# Fitting an antibody to a thioredoxin surface

The surface that our antibody Fv covers belongs to a thioredoxin family protein from a Flavobacteriales bacterium. It takes in a stretch with two tryptophans, the helix that runs on from them, and neighbouring loops that offer backbone groups and positively charged side chains.

Target sequence: MFTKKNYISLFIIFLLSYNSYSQKEGWLTGFPDVFEKSIKENKPIMANFTGSDWCGWCIRLDKAVFQTEEFKKWAKENVILLELDFPRRKKLEPNLEATNNELQNIFQVRGFPTVWIFSVTKTEDDKFSINANLSNPFQKMGYMGSAKDFISKADYIIEKMNEIY

Starting antibody: VH: EVQLVESGGGLVKPGGSLKLSCAASGFTFSRYFMSWVRQSPEKRLEWVAEVIQDGEQKYYPDTLTGRFTISRDNAKNTLYLEMTSLRSEDTAMYYCASNNMGIEYWGQGTLVTVSA VL: DIVMTQSPSSLAVSVGEKVTMSCRSSQSVFYERSKLNYLAWFQQKPGQSPKMLIYWASTRASGVPDRFTGSGSGTDFTLTISSVQAEDLAVYYCKQDYDDPTFGGGTKLEIK

Predicted structure:
Amino acid sequence: MFTKKNYISLFIIFLLSYNSYSQKEGWLTGFPDVFEKSIKENKPIMANFTGSDWCGWCIRLDKAVFQTEEFKKWAKENVILLELDFPRRKKLEPNLEATNNELQNIFQVRGFPTVWIFSVTKTEDDKFSINANLSNPFQKMGYMGSAKDFISKADYIIEKMNEIY
Amino acid sequence: EVQLVESGGGLVKPGGSLKLSCAASGFTFSRYFMSWVRQSPEKRLEWVAEVIQDGEQKYYPDTLTGRFTISRDNAKNTLYLEMTSLRSEDTAMYYCASNNMGIEYWGQGTLVTVSA
Amino acid sequence: DIVMTQSPSSLAVSVGEKVTMSCRSSQSVFYERSKLNYLAWFQQKPGQSPKMLIYWASTRASGVPDRFTGSGSGTDFTLTISSVQAEDLAVYYCKQDYDDPTFGGGTKLEIK
Repeated sequence: MFTKKNYISLFIIFLLSYNSYSQKEGWLTGFPDVFEKSIKENKPIMANFTGSDWCGWCIRLDKAVFQTEEFKKWAKENVILLELDFPRRKKLEPNLEATNNELQNIFQVRGFPTVWIFSVTKTEDDKFSINANLSNPFQKMGYMGSAKDFISKADYIIEKMNEIY
Repeated sequence: EVQLVESGGGLVKPGGSLKLSCAASGFTFSRYFMSWVRQSPEKRLEWVAEVIQDGEQKYYPDTLTGRFTISRDNAKNTLYLEMTSLRSEDTAMYYCASNNMGIEYWGQGTLVTVSA
Repeated sequence: DIVMTQSPSSLAVSVGEKVTMSCRSSQSVFYERSKLNYLAWFQQKPGQSPKMLIYWASTRASGVPDRFTGSGSGTDFTLTISSVQAEDLAVYYCKQDYDDPTFGGGTKLEIK
């Protein structure tokens, strides 16, 4: 369980996680593998809360930003990409659905698309602590129609996170 | 039964302002994108504004940016459109619509007439 | 913006006849990841608001009679009414939702 102030602690019991490489190159699904990779590479996580088969603005964000070469090149060097899909025309594997729902609840996501940039640290108990400010959510992004503008804001967020965390 | 009921239309002079409302019932309002679409006297349909489920992101066509403001109050199940600097070409029937891919519900419209 | 062009602008048929109408987009409305075309058809009967008939190019909305069939992909789409009924008198609009939403100019269906 976690508190809402400046720190969220997510205690993750060992789960068998399966990375689904559905159609989106470079994006991971599920945790804790994404948290381990974030720590190993010393890169924050960019989490995209999306509705891949129903969310029009999510599709527009994907086309305008995530599918561009500018974003793909930037993301490879700057973040670990996490997809949190909430489809309506298909059912996710139960374990993946549960992990997506847990992160949606932690970040209090009530609208789509929502992008969070956050970092994780490993606690003494071999659990993960999420660095996110829910009270003043400067780490949160929505739809933007330009990869350049999206990257610029993401860079600003990451710089600010480095000052705070 | 799903219902979307628009109100607030009327006759206004150029340069004037109006605020439209849309009362929603029969569905979980906060789970839907909400939009305004207008139909001109020539029967042309034009998307005017859309707001995401929590009200935090608002979208407009470039030609209308700055004059129209969409908003929602999820506690009251109500969608709004605030229109300023109205012009004669804004004369139209304004429809409230829900948008949750595969399910679109439209209200009956409220008429806005911009005339000297 | 994606321009939607409908043809014909109007047509008249007798009850029981088959009707087809066309909608063409200036850009593809097919999204590779979902494998869906973000194209919808709306019916507007006289004095009424538009009502959704078809979404994702070919999926009928709830309660829409099976005489209404949507087809096509990419940039070219067709609405077919297999056996027109008197109550099908309406203007039919296509709409894309692949980008900022835009509508076609409509096809007016009249019953002789």

Heavy and light chain residues carry the prefixes H: and L:, and target residues have no prefix. Numbering is sequential along each chain rather than by an antibody scheme. Every structure and binding outcome here comes from computation, and none has been measured. Each variant is built on the current lead, initially the starting antibody, and compared with it.

## 1. L:Y98→L

Problem: Is the L:Y98→L variant predicted to be the better binder here?

Solution: Yes, it is predicted better and becomes the current lead. The tyrosine in CDR-L3 rests against K63 and hydrogen bonds to it through the backbone, whereas leucine only grazes I59, R60 and K63. These lighter contacts do not explain the gain.

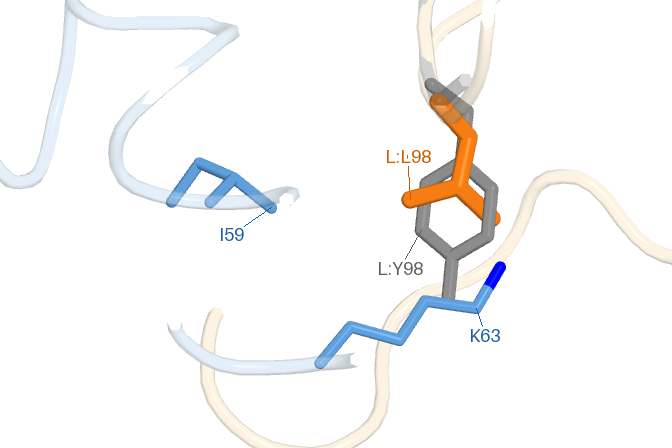
L:Y98→L is shown with the old side chain in gray, the new one in orange, and target residues I59 and K63 in blue. In every panel, a dashed line is a polar contact in that particular model; the text follows the consensus of the predictions, so the two can differ.

## 2. L:D97→N

Problem: Does L:D97→N compromise recognition of the target?

Solution: No, predicted recognition is essentially unaffected, and the lead stands. This CDR-L3 residue keeps its backbone hydrogen bond to R60, while its salt bridge to that arginine becomes a neutral hydrogen bond. Elsewhere, the H:N100 hydrogen bond to R88 and the L:R33 salt bridge to E25 disappear. A polar partner seems sufficient for R60.

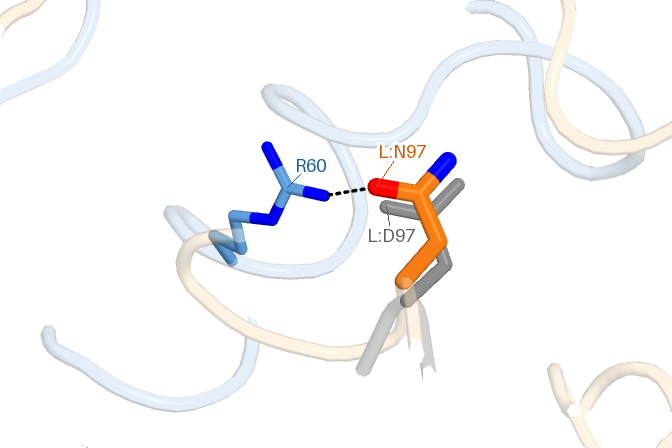
L:D97→N is shown beside target R60.

## 3. L:R33→G

Problem: Does L:R33→G favour or disfavour binding to the target?

Solution: It is predicted to do neither, so arginine stays. From CDR-L1, arginine forms salt bridges with E25 and D62 and lies against Q67, while glycine makes no lasting contact. Perhaps those charge pairs barely repay the cost of shedding water and ordering a long side chain.

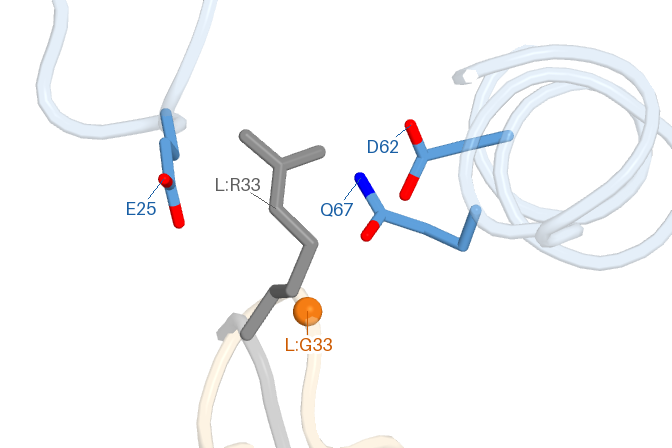
L:R33→G is shown with target E25, D62 and Q67.

## 4. L:L98→F

Problem: Does the L:L98→F variant gain or lose affinity compared with the current lead?

Solution: It loses predicted affinity, and leucine is retained. Where leucine only brushes the helix, phenylalanine restores the packing and backbone hydrogen bond that tyrosine makes with K63. Both aromatic residues fare worse than leucine, which suggests that a ring here carries a cost the contacts do not reveal.

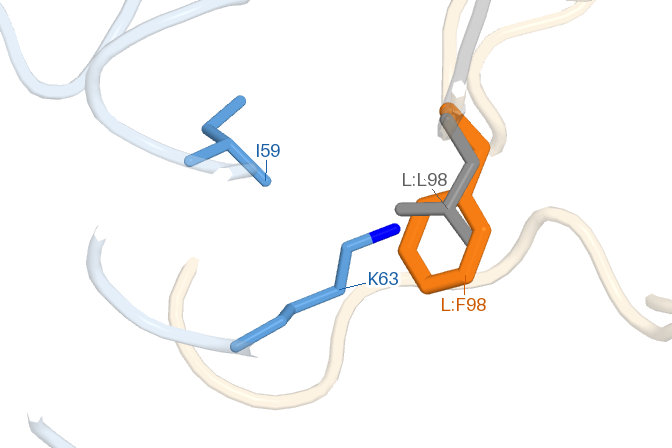
L:L98→F is shown with target I59 and K63.

## 5. H:I52→L

Problem: Is the H:I52→L variant predicted to bind better than the current lead?

Solution: No, it is predicted far worse and is set aside. Isoleucine in CDR-H2 sits against G111, but leucine meets W57 instead. H:R31 and H:N100 lose hydrogen bonds to R88 and H:D54 leaves R110, although L:L36 gains contact with R89. Moving a single branch point apparently disturbs how the wider interface fits.

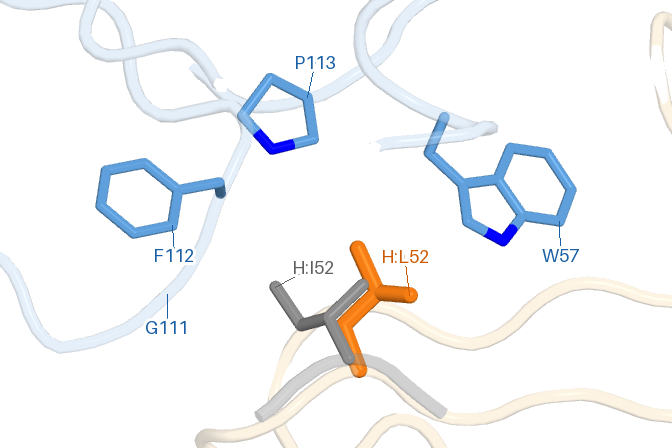
H:I52→L is shown among target W57, G111, F112 and P113.

## 6. H:I52→Q

Problem: Does H:I52→Q compromise recognition of the target?

Solution: No, predicted recognition improves, and H:Q52 joins L:L98 in the current lead. Glutamine keeps the contact with G111, adds packing against F112, and hydrogen bonds to the backbone of F112 and P113. L:Y31 also gains a hydrogen bond to the K63 backbone. The likely advantage is that an amide can pair with exposed peptide groups, which neither isoleucine nor leucine can do with its side chain.

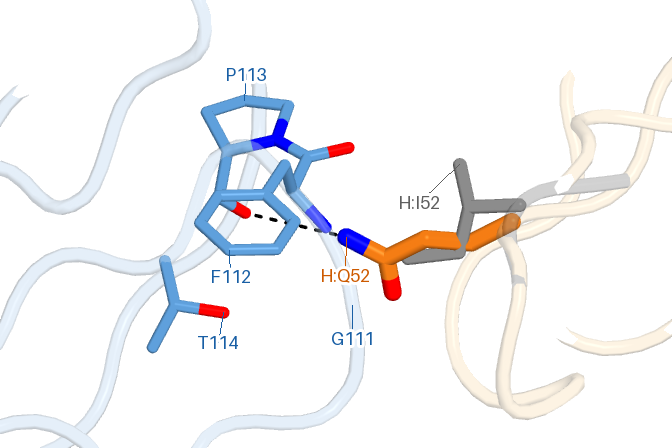
H:I52→Q is shown along target G111, F112, P113 and T114.

## 7. H:Q57→N

Problem: Does H:Q57→N favour or disfavour binding?

Solution: It strongly disfavours predicted binding, so glutamine remains. This CDR-H2 glutamine lies against G142 and Y143 and hydrogen bonds to the Y143 backbone. Asparagine scarcely reaches either residue. It offers the same amide on a side chain one carbon shorter, so reach is probably what matters.

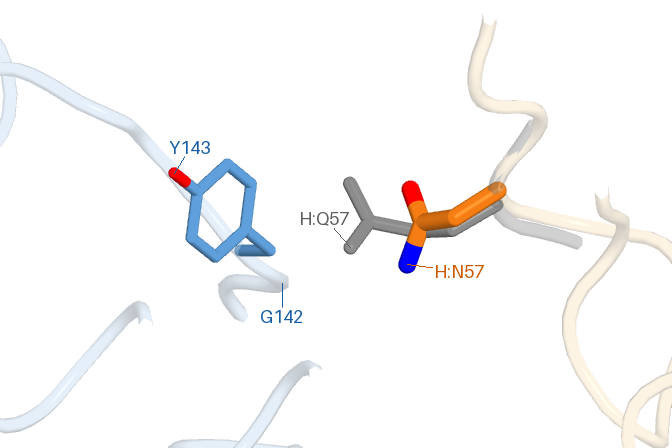
H:Q57→N is shown beside target G142 and Y143.

## 8. L:P101→T

Problem: Does the L:P101→T variant gain or lose affinity?

Solution: Neither; computed affinity is conserved, and the lead is unchanged. Proline and threonine both make only glancing contact with R60 from CDR-L3. The nearby L:D99 loses its backbone hydrogen bond to R60, at no evident cost.

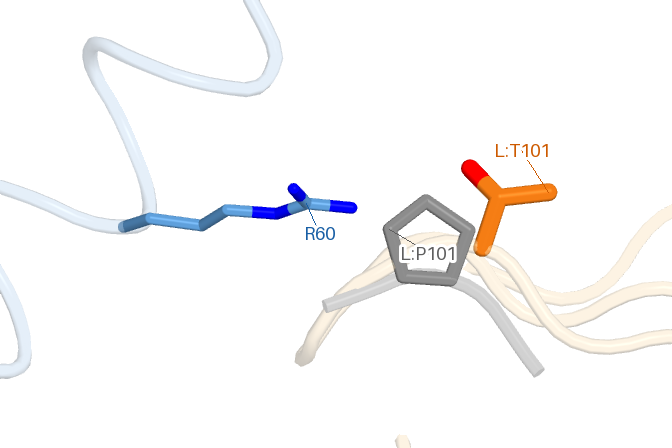
L:P101→T is shown near target R60.

## 9. H:F33→Y

Problem: Is the H:F33→Y variant expected to be the better binder?

Solution: No, it is predicted much worse and is dropped. Phenylalanine in CDR-H1 nestles against W54, C55 and W57. Tyrosine keeps W57 but trades the others for F112, hydrogen bonding to its backbone. H:M101 gains contacts with W54 and G56, while L:Y31 loses its bond to the K63 backbone. Accommodating the hydroxyl seems to draw the ring out of a better position.

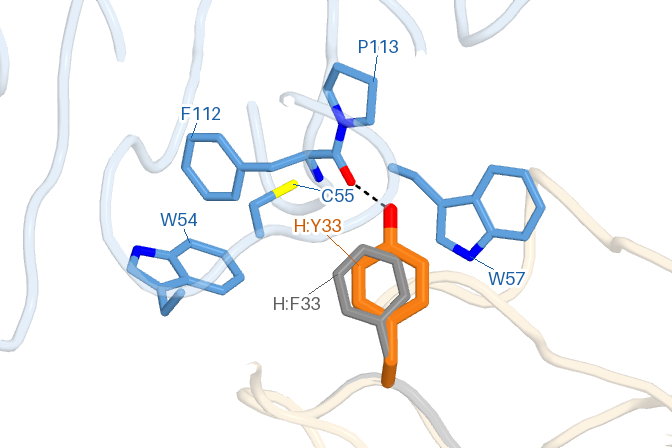
H:F33→Y is shown among target W54, C55, W57, F112 and P113.

## 10. L:P101→L

Problem: Does L:P101→L compromise recognition of the target?

Solution: No, modelled recognition is about the same, and proline stays. Leucine, like proline, only skims R60, and the backbone bond from L:D99 to R60 is again lost. With polar and nonpolar replacements both tolerated, this position appears to contribute little.

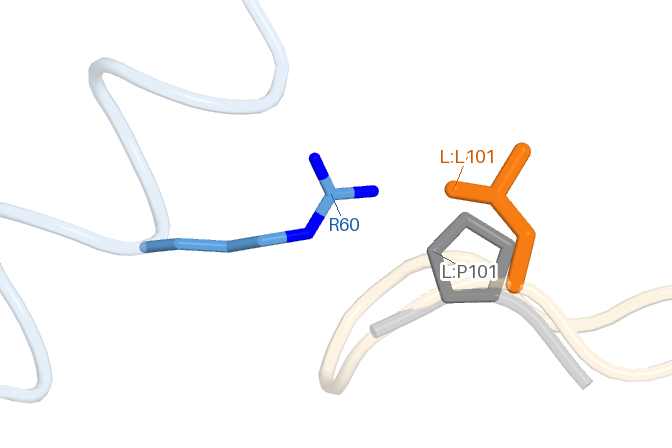
L:P101→L is shown near target R60.

## 11. L:D99→W

Problem: Is binding favoured or disfavoured by L:D99→W?

Solution: Neither, according to the prediction, so the replacement is not kept. Tryptophan preserves this CDR-L3 residue's backbone hydrogen bond to R60 and adds packing against K63. H:M101 gains contact with G56 and I59, but L:Y31 loses its bond to the K63 backbone. The gains and the loss may simply cancel.

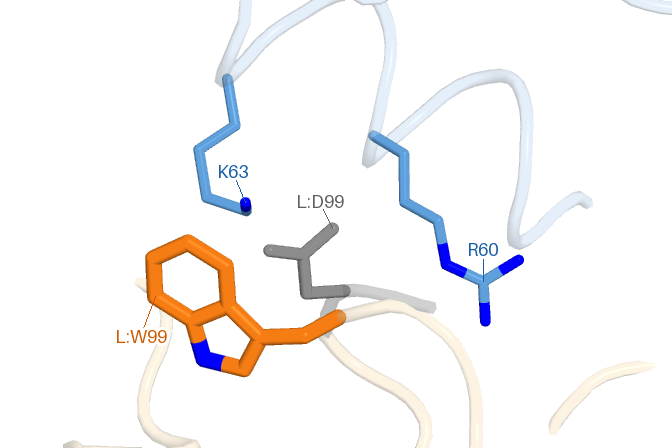
L:D99→W is shown with target R60 and K63.

## 12. H:F33→A

Problem: Does the H:F33→A variant gain or lose affinity relative to the current lead?

Solution: It loses a great deal of predicted affinity, and phenylalanine stays. Alanine gives up the packing against W54, C55 and W57 without finding another stable contact, and H:Q57 no longer rests on Y143. Taken with the tyrosine variant, this suggests that the site needs a large, wholly nonpolar side chain.

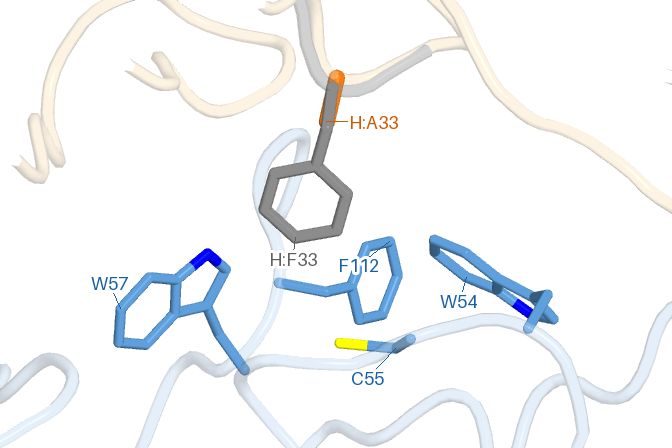
H:F33→A is shown with target W54, C55, W57 and F112.

## 13. H:E50→D

Problem: Is the H:E50→D variant predicted to be the better binder here?

Solution: No, it is predicted worse, and the lead stands. Both acids hydrogen bond to W57 from CDR-H2. The variant even adds contacts, from H:F33 to F112 and from H:M101 to W54 and G56, so contacts alone do not explain the loss. The shorter side chain may hold its bond only in a less comfortable geometry.

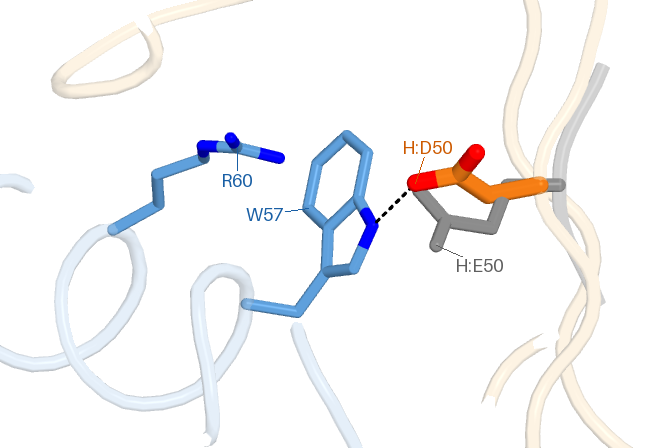
H:E50→D is shown with target W57 and R60.

## 14. H:M101→E

Problem: Does H:M101→E compromise recognition of the target?

Solution: Yes, predicted recognition is severely compromised, and methionine is kept. In CDR-H3, methionine leans on W54 and hydrogen bonds through its backbone to R89. Glutamate instead lies against R88 and forms a salt bridge with it. L:R33 swaps its salt bridge from D62 to D85 and meets S52, while the H:Q57 packing on Y143 and the L:Y31 bond to K63 are lost. The new charge may pull the antibody into a poorer overall fit.

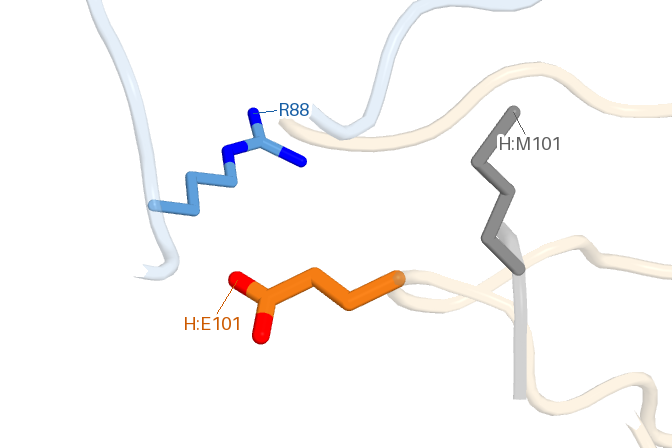
H:M101→E is shown with target R88, with the previous binder superimposed on the new pose.

## 15. H:E50→N

Problem: Does H:E50→N favour or disfavour binding to the target?

Solution: It is computed to disfavour binding heavily, so glutamate remains. Asparagine still hydrogen bonds to W57 and also presses against it, but H:Q57 loses its packing on Y143 and L:Y31 its bond to the K63 backbone. Since aspartate is worse and asparagine far worse, both length and negative charge plausibly count.

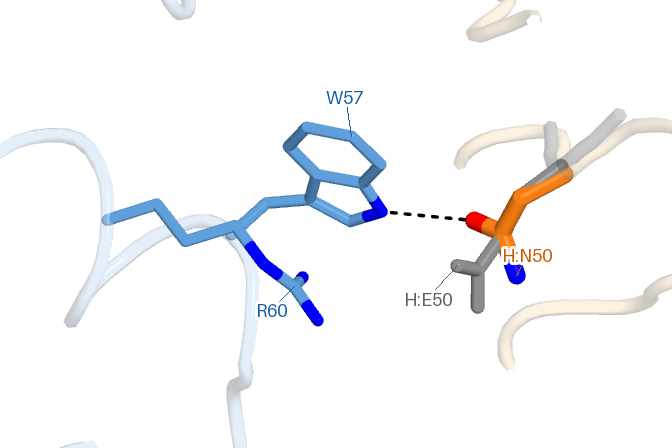
H:E50→N is shown with target W57 and R60.

## 16. H:Y59→V

Problem: Does the H:Y59→V variant gain or lose affinity?

Solution: Its predicted affinity falls sharply, and it is not carried forward. The CDR-H2 tyrosine spans W57 and Y143, whereas valine reaches only W57. H:Q57 also slips off G142, and L:Y31 loses its bond to the K63 backbone. The broad ring probably serves to engage both parts of the target at once.

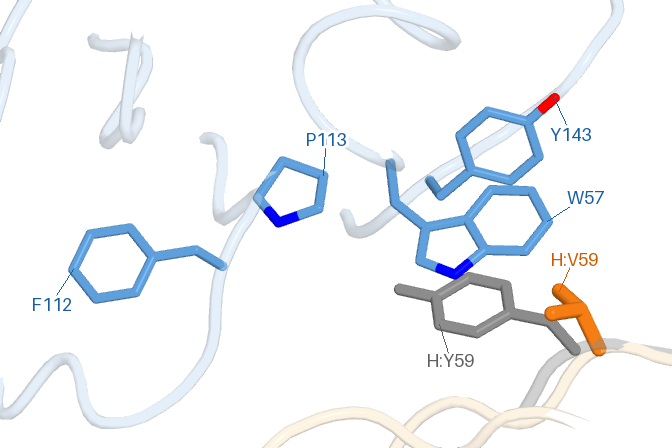
H:Y59→V is shown among target W57, F112, P113 and Y143.

## 17. H:M101→V

Problem: Is the H:M101→V variant predicted to bind better than the current lead?

Solution: No, it is predicted comparable, and methionine stays. Valine rests against R89, replacing methionine's contact with W54 and backbone bond to R89. Those interactions therefore seem dispensable, which points to charge as the more likely trouble with glutamate.

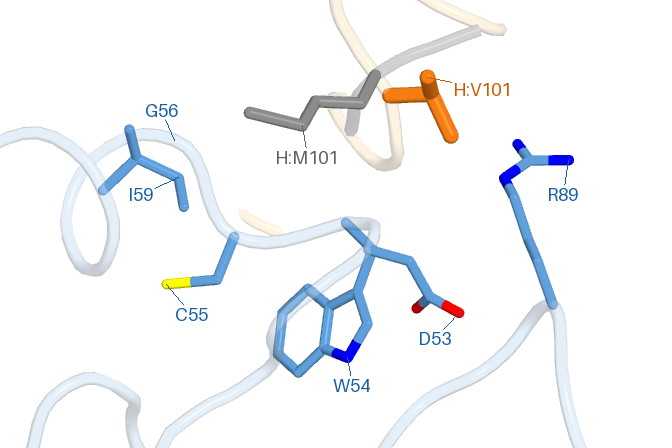
H:M101→V is shown with target D53, W54, C55, G56, I59 and R89.

## What this target wants from a binder

The best design overall carries L:Y98→L + H:I52→Q. It is predicted to bind far better than the starting antibody, and its interface is modelled with confidence.

Final sequence: VH: EVQLVESGGGLVKPGGSLKLSCAASGFTFSRYFMSWVRQSPEKRLEWVAEVQQDGEQKYYPDTLTGRFTISRDNAKNTLYLEMTSLRSEDTAMYYCASNNMGIEYWGQGTLVTVSA VL: DIVMTQSPSSLAVSVGEKVTMSCRSSQSVFYERSKLNYLAWFQQKPGQSPKMLIYWASTRASGVPDRFTGSGSGTDFTLTISSVQAEDLAVYYCKQDLDDPTFGGGTKLEIK

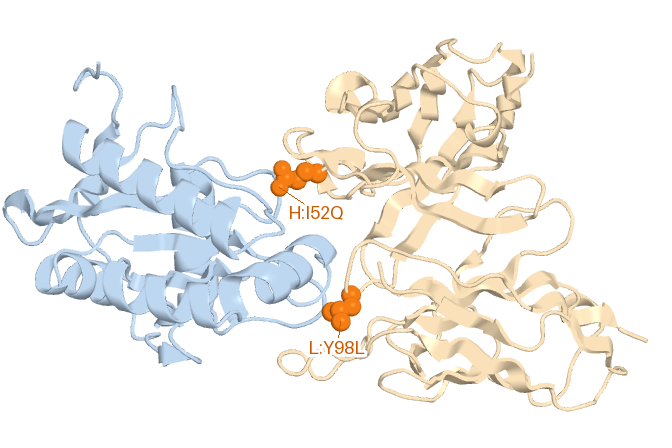
The final complex shows the target in pale blue and the binder in pale orange, with the side chains that differ from the start as orange spheres.

The predictions favour an interface carried by the heavy chain. Around W54, C55 and W57, they prefer phenylalanine at H:33, a full-length acid at H:50, and a tyrosine at H:59 that extends to Y143. At H:52 and H:57 they favour glutamines, whose amides reach the target backbone at F112, P113 and Y143. H:101 accepts either nonpolar residue tried, methionine or valine.

On the light chain, leucine is preferred to an aromatic ring at L:98, while L:33, L:97, L:99 and L:101 tolerate the replacements tried. The predictions argue against shorter side chains at H:33, H:50, H:57 and H:59, a hydroxyl on the H:33 ring, leucine at H:52, and a negative charge at H:101, even where such a change brings a new hydrogen bond or salt bridge.